Designing a minibinder for an Actinomycetes polyketide cyclase/dehydrase/lipid transport protein

Target sequence: METITVERTIPAPVESVYDWCAETTHWQSSSWVLRNRLKQAGEPDRWGAGAVRSHLWSIGWFLEEVTAAERPRSMNYLVTQSFPPSRHGGGSMTFTEVPGGTRVTWVTEAEMRTPVARDLATRTIVKPLTRLVFGRILRQCERDLLRTS

Starting binder sequence: MVAESLRFLRRLLRSPSKSPSRRRERKIAAAIAAVARAQRRERRRGGGGRAGRRRLLAAIIDALGDLFDSDDLDMDEYRDVWEHISRMFAKYG

The two are predicted to dock like this:
């Protein structure tokens, strides 16, 4: 199981950054995200705990359940299904107010299900690609928020 | 890209499946209908152009994505759908 961490400071208020990230349909602004959909709304917040999010990205398809959310500070999720098939240890996004804006820290745990060299394939292929896509999504968040400011 | 995607979906519908069901057939048929509807919408707009092709690609990807959400396909079928999405994105994206 590999841990993937991506971090970016976005010059925008923490509530704005949180809300953009929580509503994952915004991620479609990135060319790496082909289609995101809210499959099931959470309660009481439609994008909070209990939400089921469907992600179709350039690197795979993922079905996620938001397991906890504390706006505007953090959310945790679990990937419950994926293609290509992978094991997932869960993920989180945390949002910290800092001088100059909001620092987003995005952490996820994953392992590619291969019959041989599982750890090597995860470390050399899945981890760099996931870091790339996460980085592109956060860059798009910054672009979108700065354009509306 | 529409013809390619309809040909793919029709082949998927008529092919033997390791997980056959009426629900599977309905979901594939719904995807075919969604692609056909998107094509008719673009013809009414006059068709052509970069914007029209982009909207058609997005509609095709959305219809194919609904098959992933449905949980009605076997693993070989999911691979085939993923490969088709990848081809459409690489060729037209």
């Amino acid at each position: 199981m590999e841990t993937i961490t991506v971090e970016r400071t976005i010059p925008a208020p923490v509530e704005s950054v949180y809300d953009w990230c929580a509503e994952t349909t915004h991620w479609q602004s990135s060319s790496w995200v082909l289609r995101n959909r809210l499959k099931q709304a959470g309660e009481p917040d439609r994008w909070g705990a209990g939400a089921v999010r469907s992600h179709l990205w350039s690197i795979g398809w993922f079905l996620e359940e938001v397991t906890a959310a504390e706006r505007p500070r953090s959310m945790n999720y679990l990937v419950t299904q994926s293609f290509p098939p992978s094991r997932h240890g869960g993920g989180s996004m945390t949002f910290t107010e800092v001088p100059g804006g909001t620092r987003v820290t995005w952490v996820t745990e994953a392992e590619m299900r291969t019959p041989v060299a599982r750890d090597l394939a995860t470390r050399t292929i899945v981890k760099p690609l996931t870091r790339l896509v996460f980085g592109r999504i956060l860059r798009q968040c910054e672009r979108d928020l700065l354009r509306t400011s | 890209m529409v013809a390619e995607s309809l040909r793919f979906l029709r082949r998927l519908l008529r092919s033997p499946s390791k997980s056959p069901s009426r629900r599977r057939e309905r979901k594939i048929a719904a995807a075919i209908a969604a692609v056909a509807r998107a094509q008719r919408r673009e013809r009414r707009r006059g068709g052509g152009g970069r914007a029209g092709r982009r909207r058609l690609l997005a509609a095709i990807i959305d219809a194919l994505g609904d098959l992933f959400d449905s949980d009605d396909l076997d693993m070989d079928e999911y691979r085939d759908v993923w490969e088709h999405i990848s081809r459409m994105f690489a060729k037209y994206g």

All structures and outcomes here are a model's predictions, plausible but not confirmed by experiment.

1. What does S86Q, a longer polar side chain in binder helix 4, do to the starting design? Result: Predicted binding is greatly improved. The starting design cannot be placed reliably on the target, whereas this candidate can. Gln86 only grazes target Ser58, so its contacts do not explain the size of the gain. The candidate becomes the parent sequence, the best so far and the basis for further mutations.

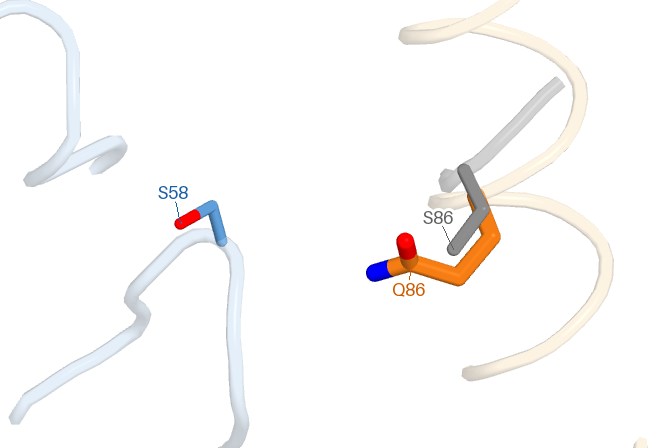
S86Q beside target Ser58, with the old side chain gray, the new one orange and the target residue blue. Only one of the repeated predictions is pictured each time, with dashes for its possible hydrogen bonds; the text follows the consensus of the predictions, so the two can differ.

2. How does D69E, which lengthens an acid in binder helix 3, fare? Result: The candidate is predicted to bind much more weakly and has no reliable placement. In the parent sequence, Asp69 forms a salt bridge with target Arg35, a backbone hydrogen bond to Lys39, and hydrogen bonds to Ser54 and Trp61. Glutamate keeps the charge, which suggests that geometry matters here.

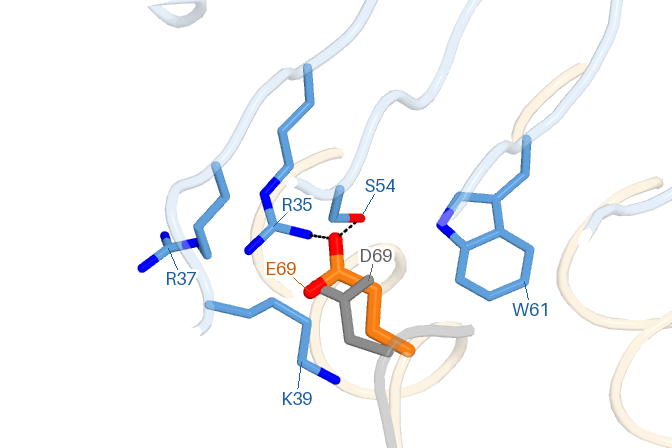
D69E with target Arg35, Arg37, Lys39, Ser54 and Trp61.

3. What follows from W82Y, a smaller aromatic side chain in binder helix 4? Result: Predicted binding is sharply reduced, and the binding mode becomes uncertain. Trp82 rests against target Leu56, Ile59, Gly60 and Phe83, a nonpolar patch that tyrosine probably covers less fully.

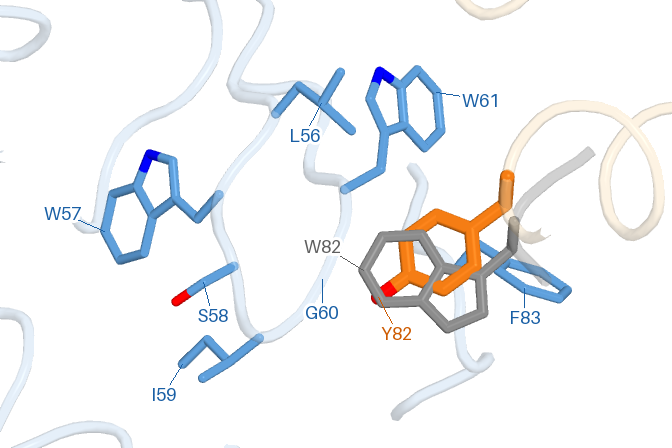
W82Y with target Leu56, Ile59, Gly60, Phe83 and their neighbors.

4. And D69T, which puts a neutral, branched residue in binder helix 3? Result: It is predicted to impair binding severely, leaving no dependable arrangement of the complex. Threonine can form hydrogen bonds but cannot replace the salt bridge to target Arg35, and its branching may also fit poorly.

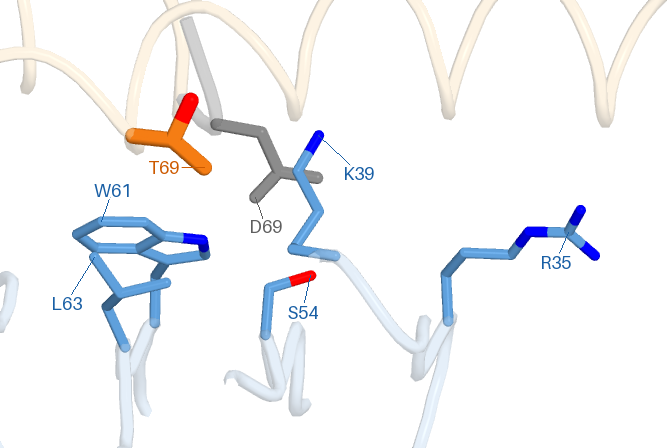
D69T with target Arg35, Lys39, Ser54 and Trp61.

5. What happens when F89L exchanges a ring for an aliphatic side chain in binder helix 4? Result: The candidate is predicted to bind more tightly. Both residues lie against target Leu34, so the contacts offer no clear reason, though leucine may fit more comfortably. F89L joins S86Q in the parent sequence.

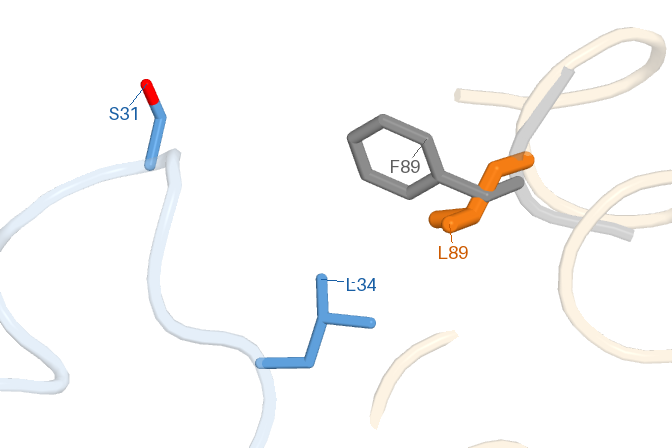
F89L with target Ser31 and Leu34.

6. What is the joint effect of D62S and F68Y in binder helix 3 and L89K in helix 4? Result: Predicted binding is greatly reduced, and the binder's position is uncertain. Serine cannot keep the salt bridges from Asp62 to target Arg35 and Arg37. Tyrosine adds a hydroxyl where Phe68 meets target Trp61 and Phe83, and lysine brings a charge where Leu89 meets target Leu34. Any of these could contribute.

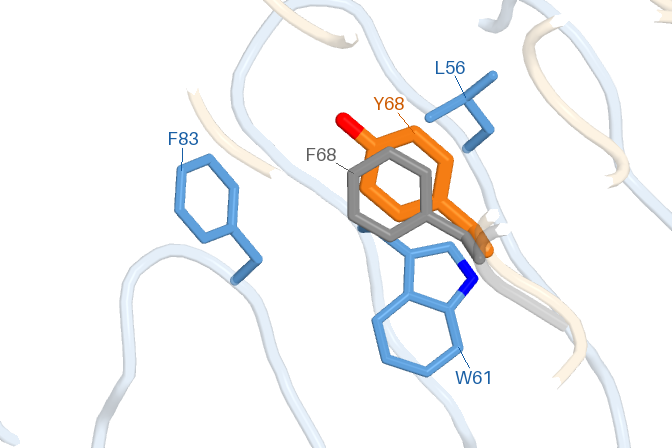
F68Y with target Leu56, Trp61 and Phe83.

7. How does the binder respond to D66H in helix 3? Result: It is predicted to bind far more weakly. The salt bridge to target Arg35 gives way to a hydrogen bond and packing, suggesting that the negative charge is valuable. Binder Asp62 also loses its salt bridge to target Arg37, and Phe68 parts from target Phe83. New contacts from binder Ser70 and Met75 do not compensate.

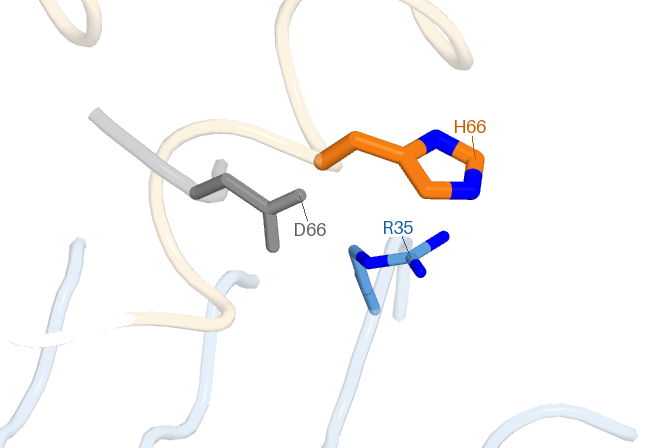
D66H with target Arg35.

8. What does G65D, another acid in binder helix 3, bring? Result: Predicted binding is much reduced, with no trustworthy placement. Gly65 lightly brushes target Arg35 and Leu56. Although the arginine is nearby, aspartate may lack room between the helix and the target's strands.

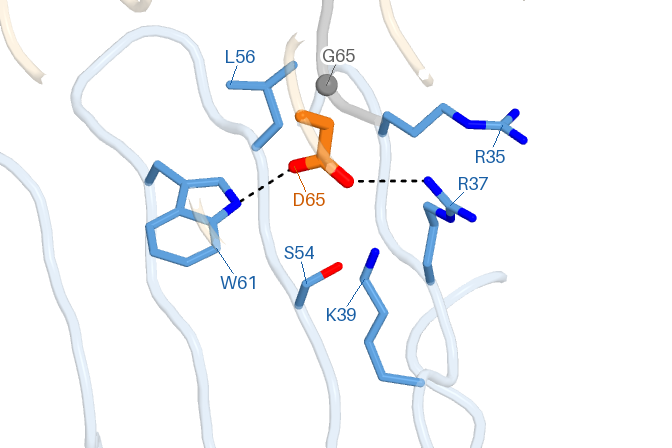
G65D with target Arg35, Ser54, Leu56, Trp61 and their neighbors.

9. What about G65W, a large aromatic residue at the same binder position? Result: This too is predicted to impair binding greatly, and no clear binding mode emerges. Since both an acid and an aromatic residue fare poorly, glycine's slight contact with target Arg35 and Leu56 probably reflects a narrow gap.

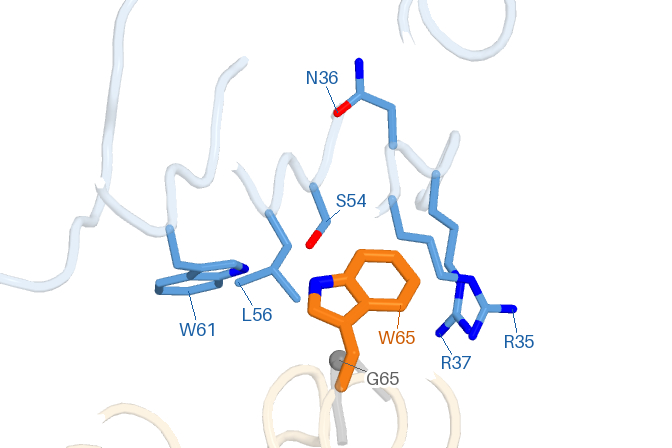
G65W with target Arg35, Ser54, Leu56, Trp61 and their neighbors.

10. How does F68Q, from aromatic to polar in binder helix 3, turn out? Result: The candidate is predicted to bind much more weakly. Gln68 still meets target Trp61 but gives up Phe83, while binder Trp82 loses target Leu56 and Ile59. Gains elsewhere, including a salt bridge from binder Asp71 to target Lys39, fall short. The target's aromatic rings seem to prefer a nonpolar partner here.

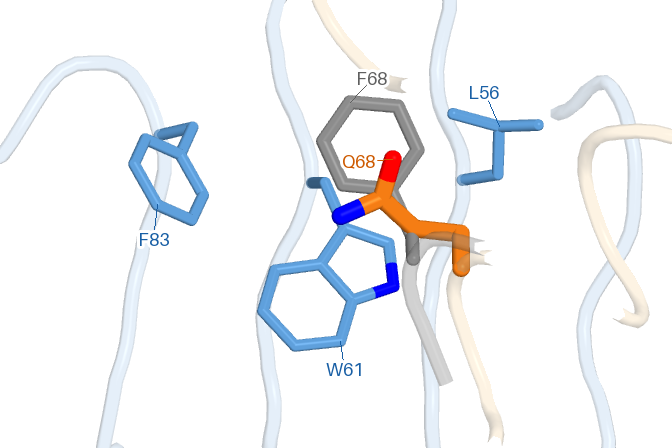
F68Q with target Leu56, Trp61 and Phe83.

11. What comes of D71Y, in the binder loop between helices 3 and 4? Result: Predicted binding is essentially unchanged, and the mutation is not kept. Asp71 only skims target Gln81, whereas Tyr71 hydrogen bonds to it and packs against both it and Trp61. Added contacts do not necessarily make a better design.

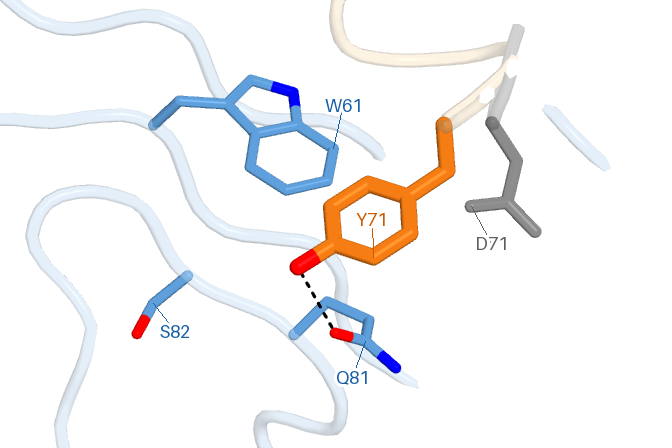
D71Y with target Trp61, Gln81 and Ser82.

12. How do D66Y in binder helix 3 and R79W and W82I in helix 4 act together? Result: They are predicted to impair binding heavily, leaving the complex poorly defined. In the parent sequence, Asp66 pairs with target Arg35, Arg79 leans on target Phe83, and Trp82 covers the target patch around Leu56. Losing the acid and the broad ring plausibly hurts, but the effects cannot be separated.

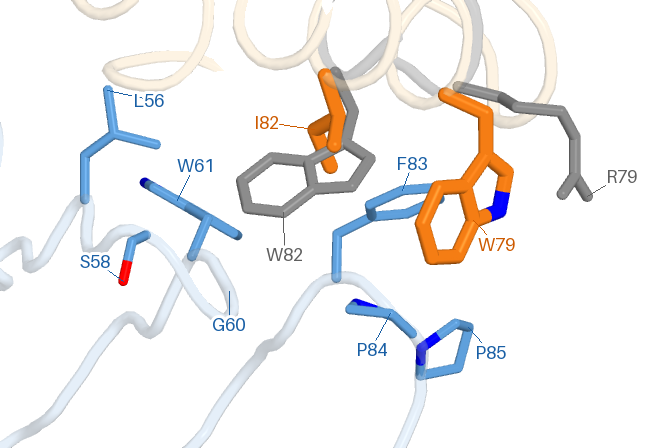
W82I and R79W, overlaid on the parent sequence's pose, with target residues including Leu56, Trp61 and Phe83.

13. What does D69E do now that the parent sequence carries Leu89? Result: Predicted binding is again greatly reduced, though this time the complex can be inspected. Glu69 keeps most of the polar bonds and adds a salt bridge to target Arg37, but its hydrogen bond to Trp61 becomes a packing contact. Binder Trp82 and Ile85 lose target Leu56, and Arg79 loses target Phe83. The longer acid may shift the binder enough to loosen helix 4.

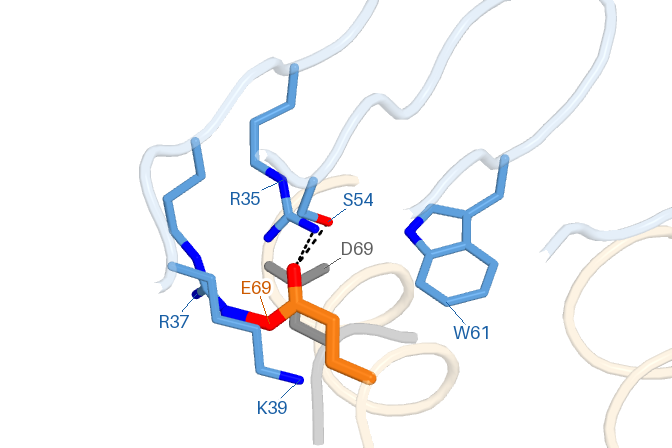
D69E with target Arg35, Arg37, Lys39, Ser54 and Trp61.

14. What is the effect of I61S, a small polar residue in binder helix 3? Result: This candidate is predicted to bind far more weakly. Ile61 sits against target Leu34, while Ser61 makes only glancing contact with target Arg35 and Leu56. Binder Trp82 also loses Leu56, so the isoleucine may help to seat the wider interface.

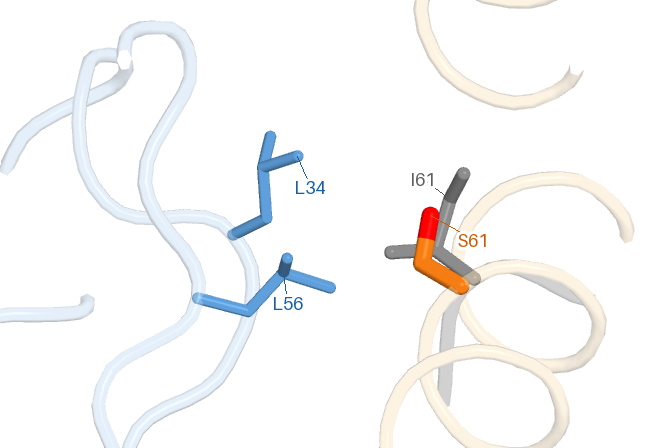
I61S with target Leu34 and Leu56.

15. What happens with F68L in binder helix 3 plus Y78K and L89V in helix 4? Result: The combination is predicted to improve binding. Leu68 preserves the contacts with target Trp61 and Phe83. Where Tyr78 hardly reaches Phe83, Lys78 lies against it and hydrogen bonds to target Gln81. Val89 largely withdraws from target Leu34. Elsewhere, binder Asp71 gains a salt bridge to target Lys39, and Trp82 trades target Ile59 for Trp61. No single mutation can be credited, and all three enter the parent sequence.

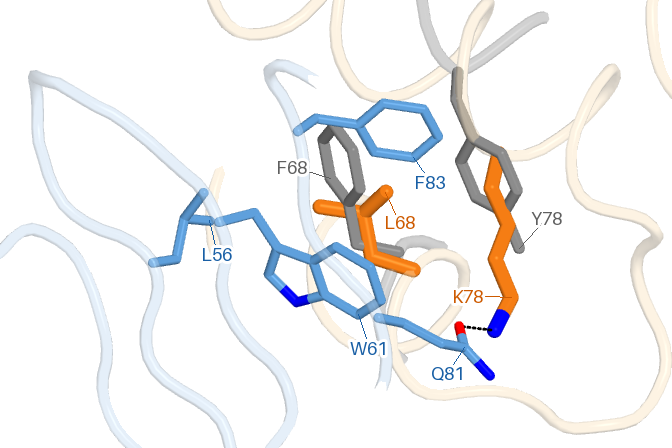
F68L and Y78K with target Leu56, Trp61, Gln81 and Phe83.

16. How does W82T in binder helix 4 compare with this parent sequence? Result: Predicted binding is reduced by a wide margin. Trp82 spans target Leu56, Gly60, Trp61 and Phe83, of which threonine retains only Phe83. Binder Leu68 and Asp62 lose contacts too. As with tyrosine, the smaller side chain seems unable to cover the patch.

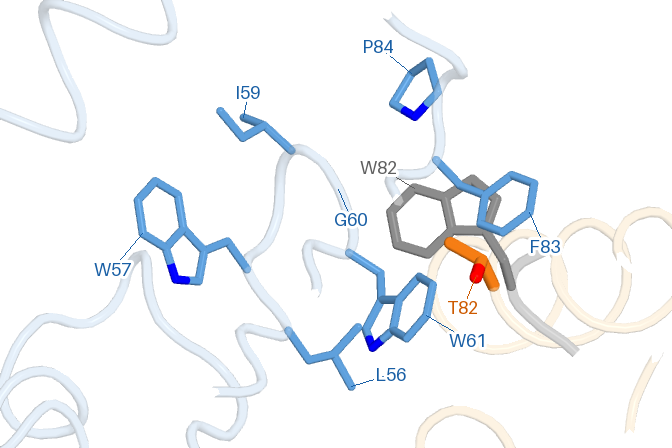
W82T with target Leu56, Gly60, Trp61, Phe83 and their neighbors.

17. What does D69A, which leaves just a methyl side chain in binder helix 3, do? Result: The candidate is predicted to bind more weakly. The backbone hydrogen bond to target Lys39 survives, but the bonds to Arg35, Ser54 and Trp61 disappear. The penalty is smaller than for glutamate or threonine in earlier parent sequences, so an ill-fitting side chain may cost more than a minimal one.

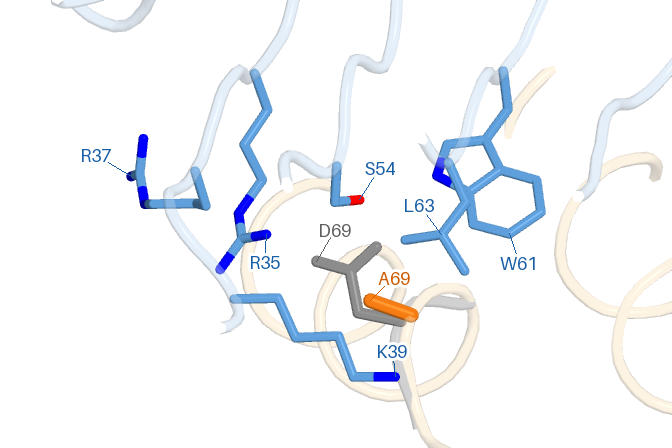
D69A with target Arg35, Lys39, Ser54, Trp61 and their neighbors.

The best design overall is candidate 15, which carries F68L, Y78K, S86Q and F89V relative to the start. It is predicted to bind far more tightly than the starting design, and its interface is modelled with confidence.

Final binder sequence: MVAESLRFLRRLLRSPSKSPSRRRERKIAAAIAAVARAQRRERRRGGGGRAGRRRLLAAIIDALGDLLDSDDLDMDEKRDVWEHIQRMVAKYG

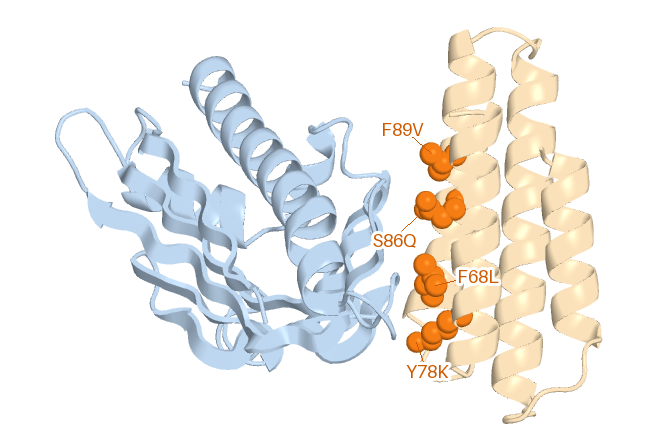
The final complex, with the target pale blue, the binder pale orange and side chains that differ from the start as orange spheres.

Against this target, the predictions favor a binder that combines acids with nonpolar packing. In helix 3, Asp62, Asp66 and Asp69 all pair with target Arg35, and Asp62 also reaches Arg37. Position 69 favors aspartate specifically, probably because its length suits hydrogen bonding to target Ser54 and Trp61. The evidence for Asp62 is less direct, since it is changed only in combination.

For packing, the predictions favor binder Trp82 across target Leu56, Gly60, Trp61 and Phe83, binder Ile61 against target Leu34, and leucine or phenylalanine at position 68 against target Trp61 and Phe83. Binder Met75, Lys78, Arg79 and Ile85 extend this surface, and Asp71 pairs with target Lys39. Gln86 is favored over serine despite little direct contact, and position 89 accepts a modest aliphatic residue.

The changes to avoid, according to the predictions, are shrinking Trp82, making position 61 or 68 polar, removing the charge at 66 or 69, lengthening Asp69, and adding bulk at Gly65.